# A minibinder against a small heat shock protein domain

Our starting design is an 80-residue minibinder that lays a helix and a strand against its target, an SHSP (small heat shock protein) domain-containing protein from Bacteroidota. Every structure and binding effect we discuss is a computed prediction, not a measurement.

Target: MNYDQSWAAKGQHEGRGRHLYARSMERAAVNIYRTDSSFEMLLFAPGRIREHFNLEVKGNQLVISYIPPEGFPRPDWVHREYSRGGFVRSFTLDDSVDPSLISAKYVDGVLEVTLPVVPGKERVSHAIPIS

Starting binder: GKTLRELLIELIKAYFDYVEKNPELVKKGLTPELYVAFDDEPDDEEKAYVEVYHPNFDELPDEIKDLIDAMIEVAEEINQ

The predicted pose of the binder on its target:
Amino acid sequence: MNYDQSWAAKGQHEGRGRHLYARSMERAAVNIYRTDSSFEMLLFAPGRIREHFNLEVKGNQLVISYIPPEGFPRPDWVHREYSRGGFVRSFTLDDSVDPSLISAKYVDGVLEVTLPVVPGKERVSHAIPIS
Amino acid sequence: GKTLRELLIELIKAYFDYVEKNPELVKKGLTPELYVAFDDEPDDEEKAYVEVYHPNFDELPDEIKDLIDAMIEVAEEINQ
């Protein structure tokens, strides 16, 4: 997928006092891969508080959010390239996913979400003979 | 006014309601939809900003867009 350069160009029209950043550094990067029986989502968010994450299924979307604590002590930052701020992300659920079986854990700064596939929709693999 | 933290909480609530009422929003295959993030911790280079992405941003309800705009305005005020 090409980056959406239309967002970058919007910073110059209308002269409004707001900032929209297309394709800036993502603060909660997500990788997703498929196994035979599940989708596995890795949300990279180190340095955050486990109990402040929320995962919820609403309609056909998985919604992941993080709300930073109120009044949390802050260092006197000299330089930062990583944010521990708040976010919300949502994803459509593949129709093969059983939403009632979705689970998550926060390990080593990664929110690991397992999205099991309903029985009968597992990926099948086999060797194809060559004659 | 409201802080970026408080506005994000309001946005999440409004977004839950929107998605629950609009179950037909979607392509198959775990596709990304809304992304909103903020940072309000100062450093030597900047103090606050908001990052927003949605594949069909203009089609979002006005309530959602207004909350996102409010977050952007708060970030701009912090940076002044």

The binder's first strand pairs, backbone to backbone, with the target's Gly86, Val88 and Ser90. Alongside it, helix 1 covers the target's Ile67, Val88, Val63 and Lys58. Acidic binder residues just beyond the strand meet the target's Arg74, Arg80 and Arg84. Each step changes the best binder so far, which we call the baseline.

## The paired strand and the periphery

We begin with I12E+V36M+F38L. The binder's Ile12 and Val36 both rest on the target's Val88, while its Phe38 lies against Pro68 and Gly86. The variant ranks far lower, with no reliable placement on the target. Burying a charge and reshaping two hydrophobic neighbours could each be costly, but we cannot separate them.

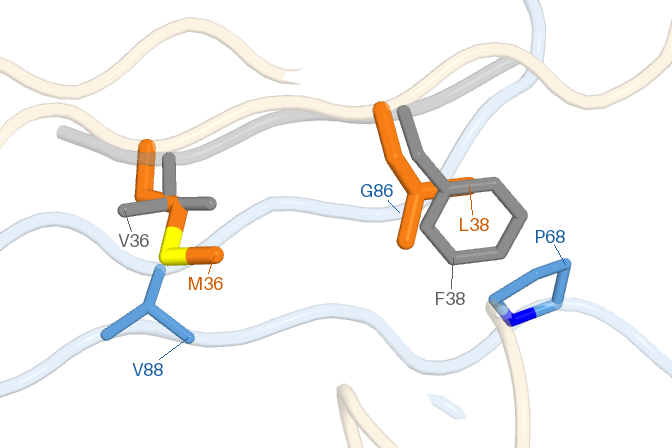
F38L and V36M near the target's Pro68, Gly86 and Val88, with old side chains in gray, new ones in orange and target residues in blue. Throughout, dashed lines are the polar contacts of just the one model drawn; the text counts only contacts that most of the models share.

G29A+F38W revisits that phenylalanine and alters a glycine whose backbone hydrogen-bonds to the target's Asp94. This ranks lower. Ala29 loses the bond, and Trp38 keeps the strand pairing but trades the target's Pro68 for Ile67, Phe87 and Val88. The binder shifts, and its Arg5 leaves the target's Ile67, Pro68 and Glu70, perhaps to make room for the larger ring.

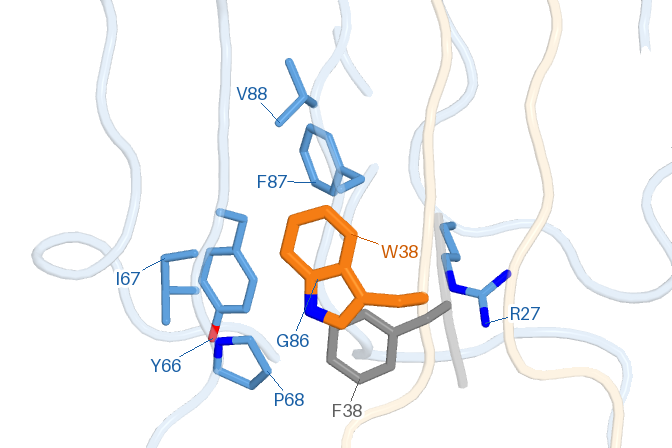
F38W with the target's Arg27, Ile67, Pro68 and Gly86 to Val88.

In E20P+V26I+E76H, Glu20 and Val26 only graze the target's Lys58 and Asn60, and Glu76 touches its His19. The design falls far below the baseline. The new residues meet the target's Gly59, Asn60 and Trp7, respectively, and binder Arg5 again lets go. Proline lacks the backbone hydrogen a helix needs, so it may distort helix 1.

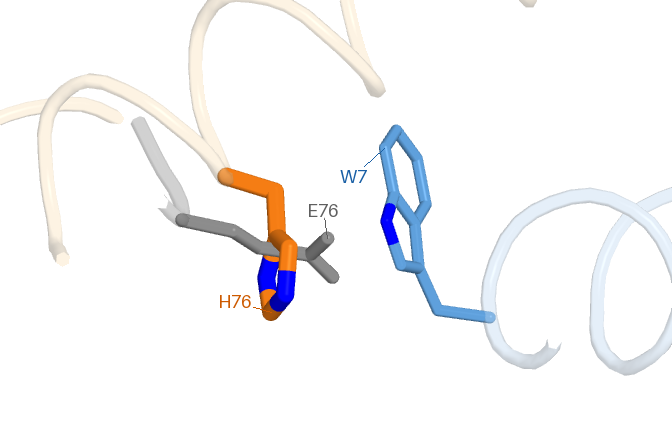
E76H beside the target's Trp7, with the old binder overlaid on the new pose.

Next comes K13E+H54N+E73A. The binder's Lys13 and Glu73 have no lasting partners, and its His54 just brushes the target's Trp7. This version ranks higher, and all three changes are carried forward. The new residues add no contacts, though binder Glu33 gains hydrogen bonds to the target's Thr92 as the pose moves. Binder Arg5 detaches here too, and the contacts do not really explain the gain.

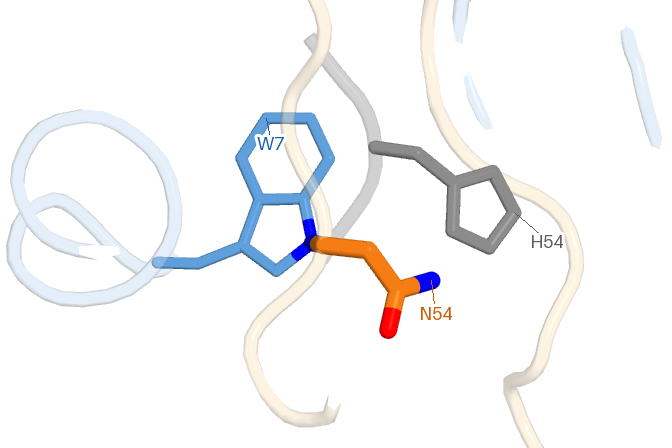
H54N near the target's Trp7, with the old binder superimposed on the new pose.

## Helix 1 and the outer contacts

With V19I+D66A, we change a valine that now scarcely reaches the target's Lys58 and an aspartate with no steady partner. The result ranks far higher and becomes the baseline. Binder Ile19 nestles against the target's Lys58 and Gln61, Ala66 stays out of contact, and Arg5 regains its hold. Isoleucine's extra carbon plausibly fills space beside those long target side chains, although helix-friendly alanine may also contribute.

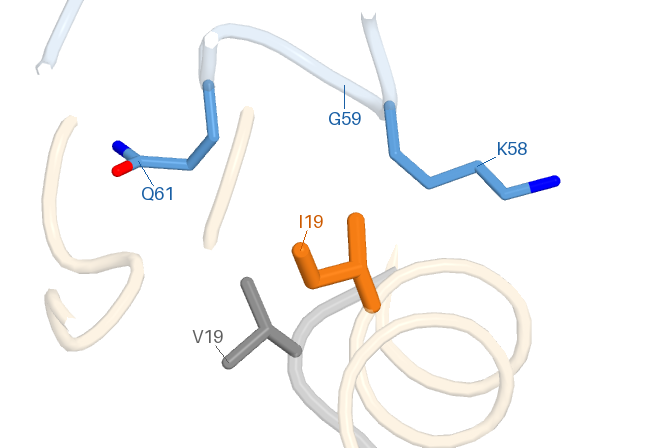
V19I among the target's Lys58, Gly59 and Gln61.

N54H+F57Q restores the histidine at a position with no stable contact and replaces a ring that leans on the target's Arg16. It ranks far lower. His54 finds no partner, Gln57 moves to the target's Trp7, and binder Leu8 loses the target's Val88. A flat ring may suit the arginine better than an amide does.

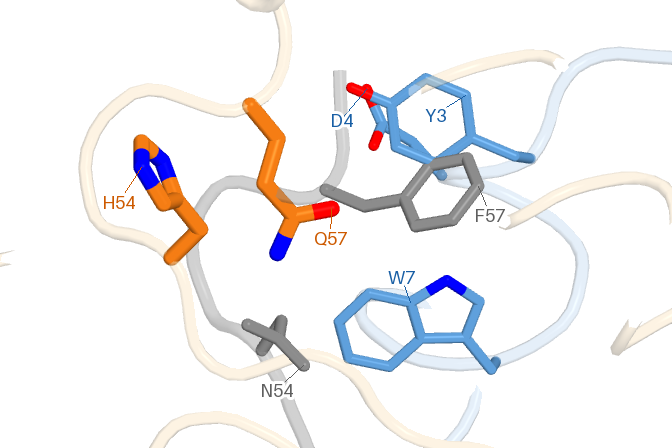
F57Q and N54H near the target's Tyr3, Asp4 and Trp7, with the old binder laid over the new pose.

Now take I12S+I72D. The binder's Ile12 sits on the target's Val88, whereas Ile72 has no regular target contact. The ranking drops steeply. Ser12 still reaches the valine and Asp72 meets the target's Gly15, but binder Leu8 and Ile9 slip off the target's Ile67. As with glutamate earlier, a polar residue at position 12 probably makes poor cover for a hydrophobic patch.

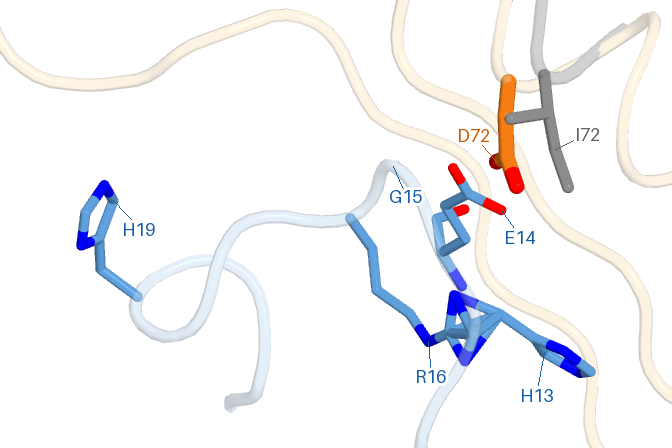
I72D beside the target's His13 to Arg16 and His19.

## The loops around the first strand

In E33N+L34V+E76D, Glu33 hydrogen-bonds to both the backbone and side chain of the target's Thr92, Leu34 covers its Val88, and Glu76 is free. This combination ranks much lower. Asn33 keeps only the side-chain bond, and Val34 stays paired with the target's Ser90 but loses Val88. A new salt bridge from Asp76 to the target's Arg18 apparently cannot make up for the shorter reach.

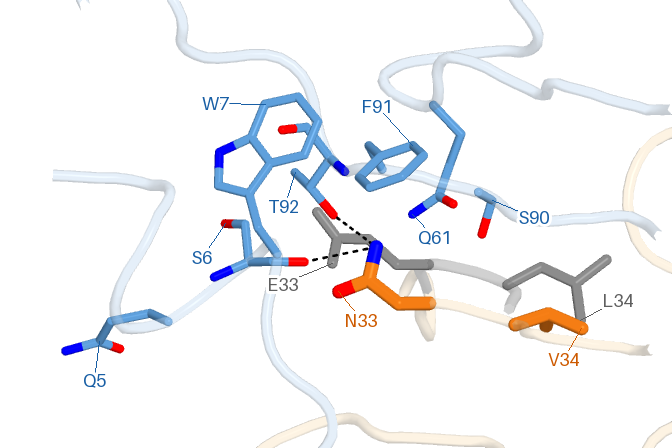
E33N and L34V with the target's Trp7, Gln61 and Ser90 to Thr92.

E33D+D40N alters the same glutamate, along with an aspartate that holds the target's Arg74 by a salt bridge and a backbone hydrogen bond. Again the design ranks far lower. Asp33 preserves the bonds to the target's Thr92 and adds others to Gln61 and Ser90, but Asn40 loses the arginine altogether. The missing charge is therefore the likelier culprit.

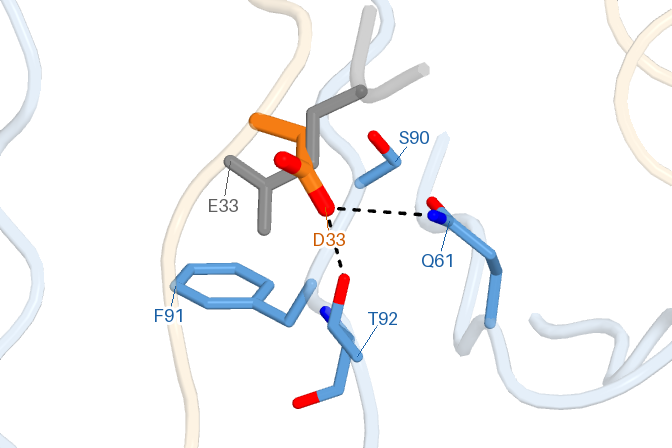
E33D among the target's Gln61, Ser90, Phe91 and Thr92.

For I9L+T31I+V50M, Ile9 lies on the target's Ile67, Thr31 hydrogen-bonds to its Asn60 and touches Gln61, and Val50 skims its Leu20. The variant lands far beneath the baseline. Leu9 keeps its partner and Met50 remains marginal, while Ile31 retains only the target's Gln61. Binder Arg5 also detaches. Losing the threonine hydroxyl may matter at this polar edge.

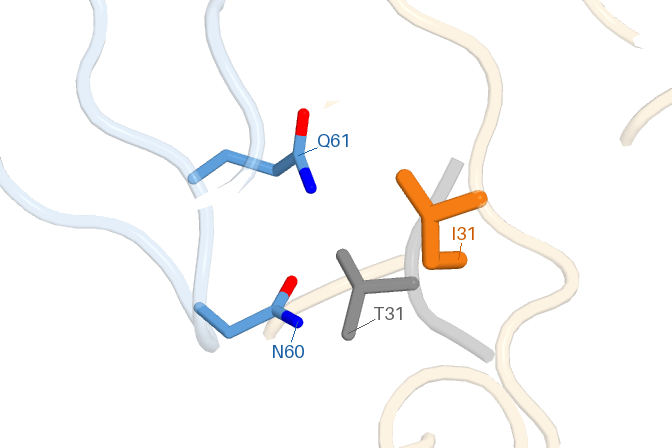
T31I next to the target's Asn60 and Gln61.

## The face of helix 1

F16L+E20K changes a ring spread across the target's Glu56, Lys58 and Val63, and a glutamate now salt-bridged to that lysine. It ranks far lower. Leu16 no longer reaches the target's Glu56, Lys20 settles by Gly59, and binder Arg5 comes away. Less coverage and a reversed charge beside the target's lysine are both plausible costs.

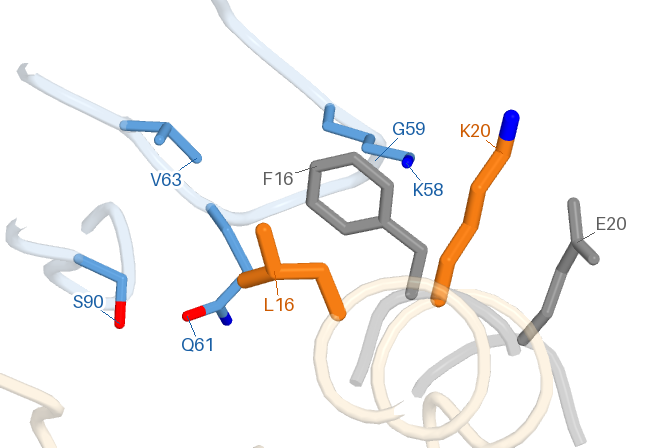
F16L and E20K near the target's Lys58, Gly59, Gln61 and Val63, with the old binder overlaid on the new pose.

F16L+N54Y replaces that same ring, this time together with the unengaged Asn54. Here too the ranking falls sharply. Tyr54 gains contact with the target's Arg16 and Gly17, including a hydrogen bond, but Leu16 again misses Glu56 and binder Arg5 lets go. The shared leucine looks too small for the site, though it is never tested alone.

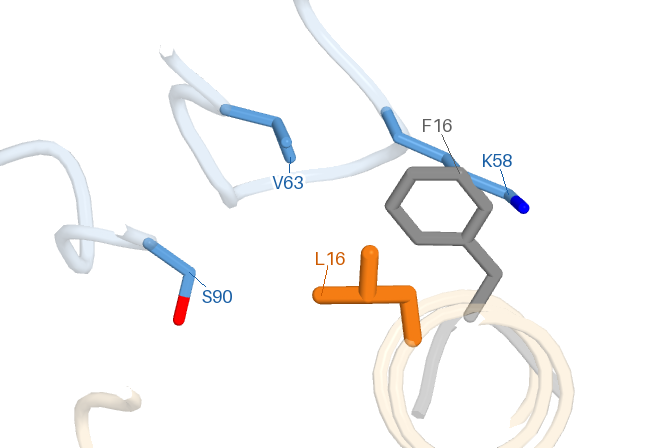
F16L with the target's Lys58, Val63 and Ser90, the old binder superimposed on the new pose.

In L8F+E51A, Leu8 fits among the target's Ile67, Gly86, Phe87 and Val88, and Glu51 forms a salt bridge with its Arg27. The pair ranks far lower. Phe8 touches the same residues as leucine did, while Ala51 touches none, and binder Val26 leaves the target's Gly59 and Asn60. We may be seeing a lost charge pair with nothing gained from the added bulk.

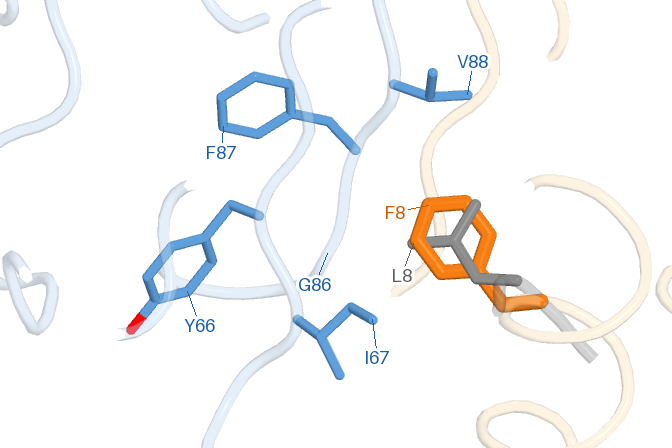
L8F against the target's Tyr66, Ile67 and Gly86 to Val88.

## Polar partners and aromatic contacts

E13K+E33S+N54Q changes two binder residues without steady partners, plus Glu33, which is bonded to the target's Thr92. The outcome is a far lower rank. Lys13 sits near the target's Lys58, Ser33 loses the bond to the threonine's backbone, and Gln54 stays unengaged. Repulsion between the lysines may contribute, which could also help explain the earlier gain with K13E.

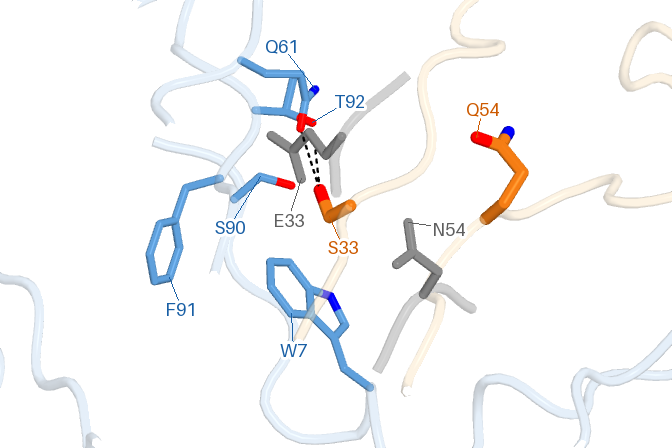
E33S and N54Q with the target's Trp7, Gln61 and Ser90 to Thr92.

D40S+Y49F concerns the aspartate paired with the target's Arg74 and a tyrosine hydrogen-bonded to its Ser83. This ranks far below the baseline. Neither new residue holds a steady contact. Serine, like asparagine before it, offers the arginine no charge, and phenylalanine lacks the hydroxyl, so both losses probably count.

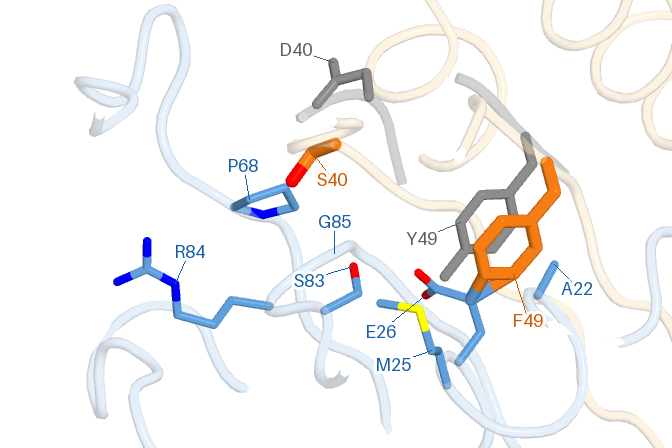
Y49F and D40S near the target's Met25, Pro68 and Ser83 to Gly85.

In Y35L+P42Y, Tyr35 lies along the target's Arg89 and Pro42 only glances off its Arg74. The design ranks far lower, and its position on the target is too uncertain to read contacts from. Removing the ring from the arginine, or loosening the acidic loop by replacing its proline, might be responsible.

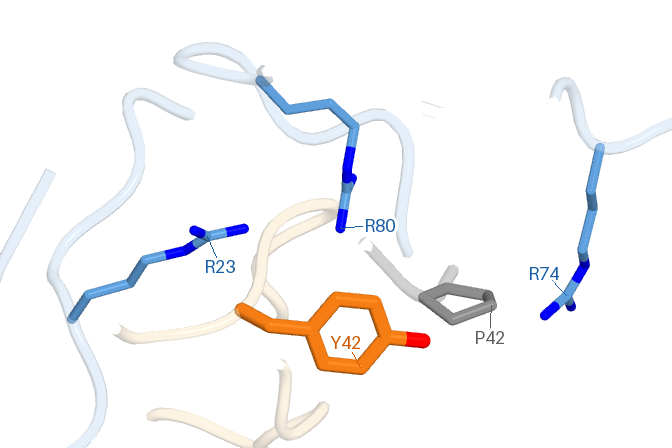
P42Y near the target's Arg23, Arg74 and Arg80, with the variant laid onto the earlier design's pose.

T31V+F57Y returns to the threonine bonded to the target's Asn60 and the phenylalanine resting on its Arg16. The ranking is much lower. Val31 keeps the target's Gln61 but loses the hydrogen bond, and Tyr57 has no stable partner. Valine nearly matches threonine in shape, which again suggests that the hydroxyl matters. Evidently a ring at position 57 does not guarantee the arginine contact.

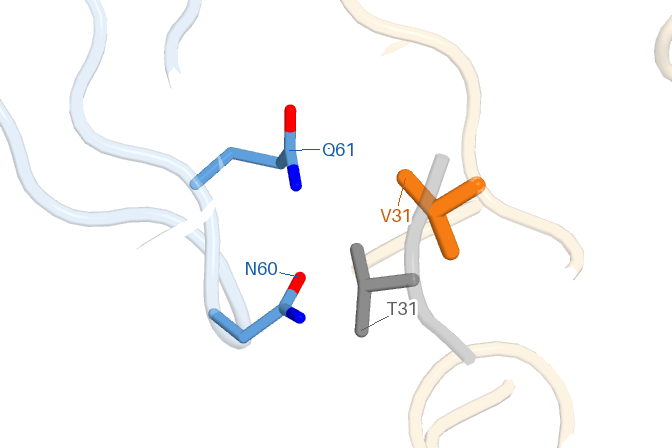
T31V beside the target's Asn60 and Gln61.

F16W+Y53Q changes the ring over the target's Glu56, Lys58 and Val63, and a tyrosine in faint contact with its Gly11 and Arg27. This variant ranks far lower. Trp16 adds the target's Val57 and a hydrogen bond to Glu56, and Gln53 meets Trp7. Meanwhile, binder Val26 and Thr31 lose contacts around the target's Gly59 to Gln61, so the bigger ring may gain locally while displacing its neighbours.

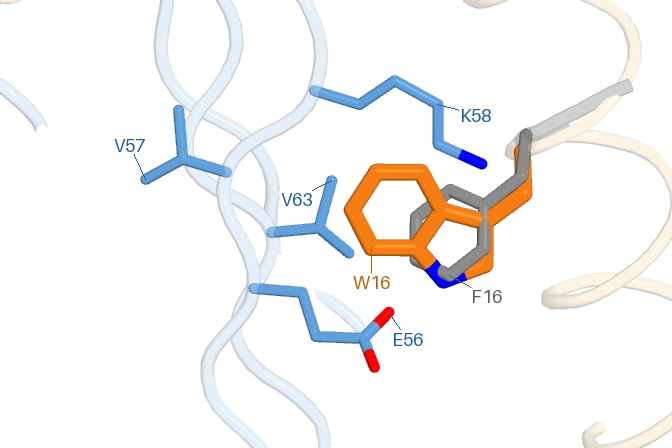
F16W against the target's Glu56, Val57, Lys58 and Val63.

## The interface as a whole

The best design overall carries K13E+V19I+H54N+D66A+E73A. It ranks far higher than the start, and its interface is predicted with confidence.

Final binder: GKTLRELLIELIEAYFDYIEKNPELVKKGLTPELYVAFDDEPDDEEKAYVEVYNPNFDELPDEIKALIDAMIAVAEEINQ

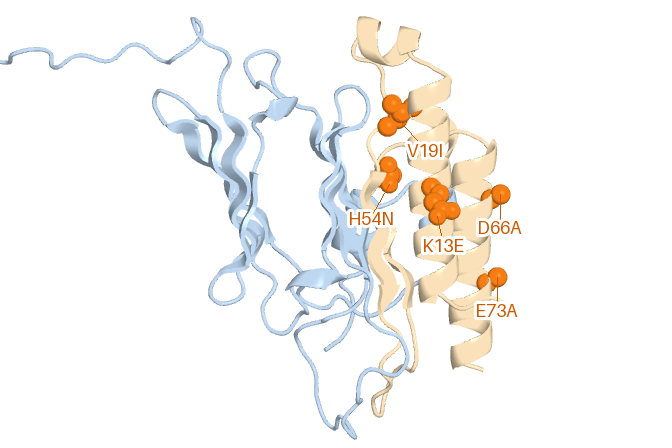
The final complex, with the target in pale blue, the binder in pale orange and side chains that differ from the start as orange spheres.

So what does this target want? Changes always come in groups here, so any single preference is an inference. The predictions favor a binder strand paired with the target's Gly86, Val88 and Ser90, with binder Leu8, Ile12 and Leu34 covering Val88 and Phe38 beside Pro68. Along helix 1, they favor Arg5 reaching the target's Pro68 and Glu70, and a medium-sized ring at position 16, isoleucine at 19 and an acid at 20 surrounding the target's Lys58.

At the edges, the favored binder keeps Asp40 and Glu51 opposite the target's Arg74 and Arg27, the hydroxyls of Thr31 and Tyr49 by its Asn60 and Ser83, and Glu33 at its Thr92. Binder Tyr35 and Phe57 lie against the target's Arg89 and Arg16.

The predictions argue against polar residues at binder position 12, positive charge near the target's Lys58, proline in helix 1, and resizing the rings at binder positions 16 and 38. They also caution against giving up an established salt bridge or hydrogen bond for new contacts on the periphery.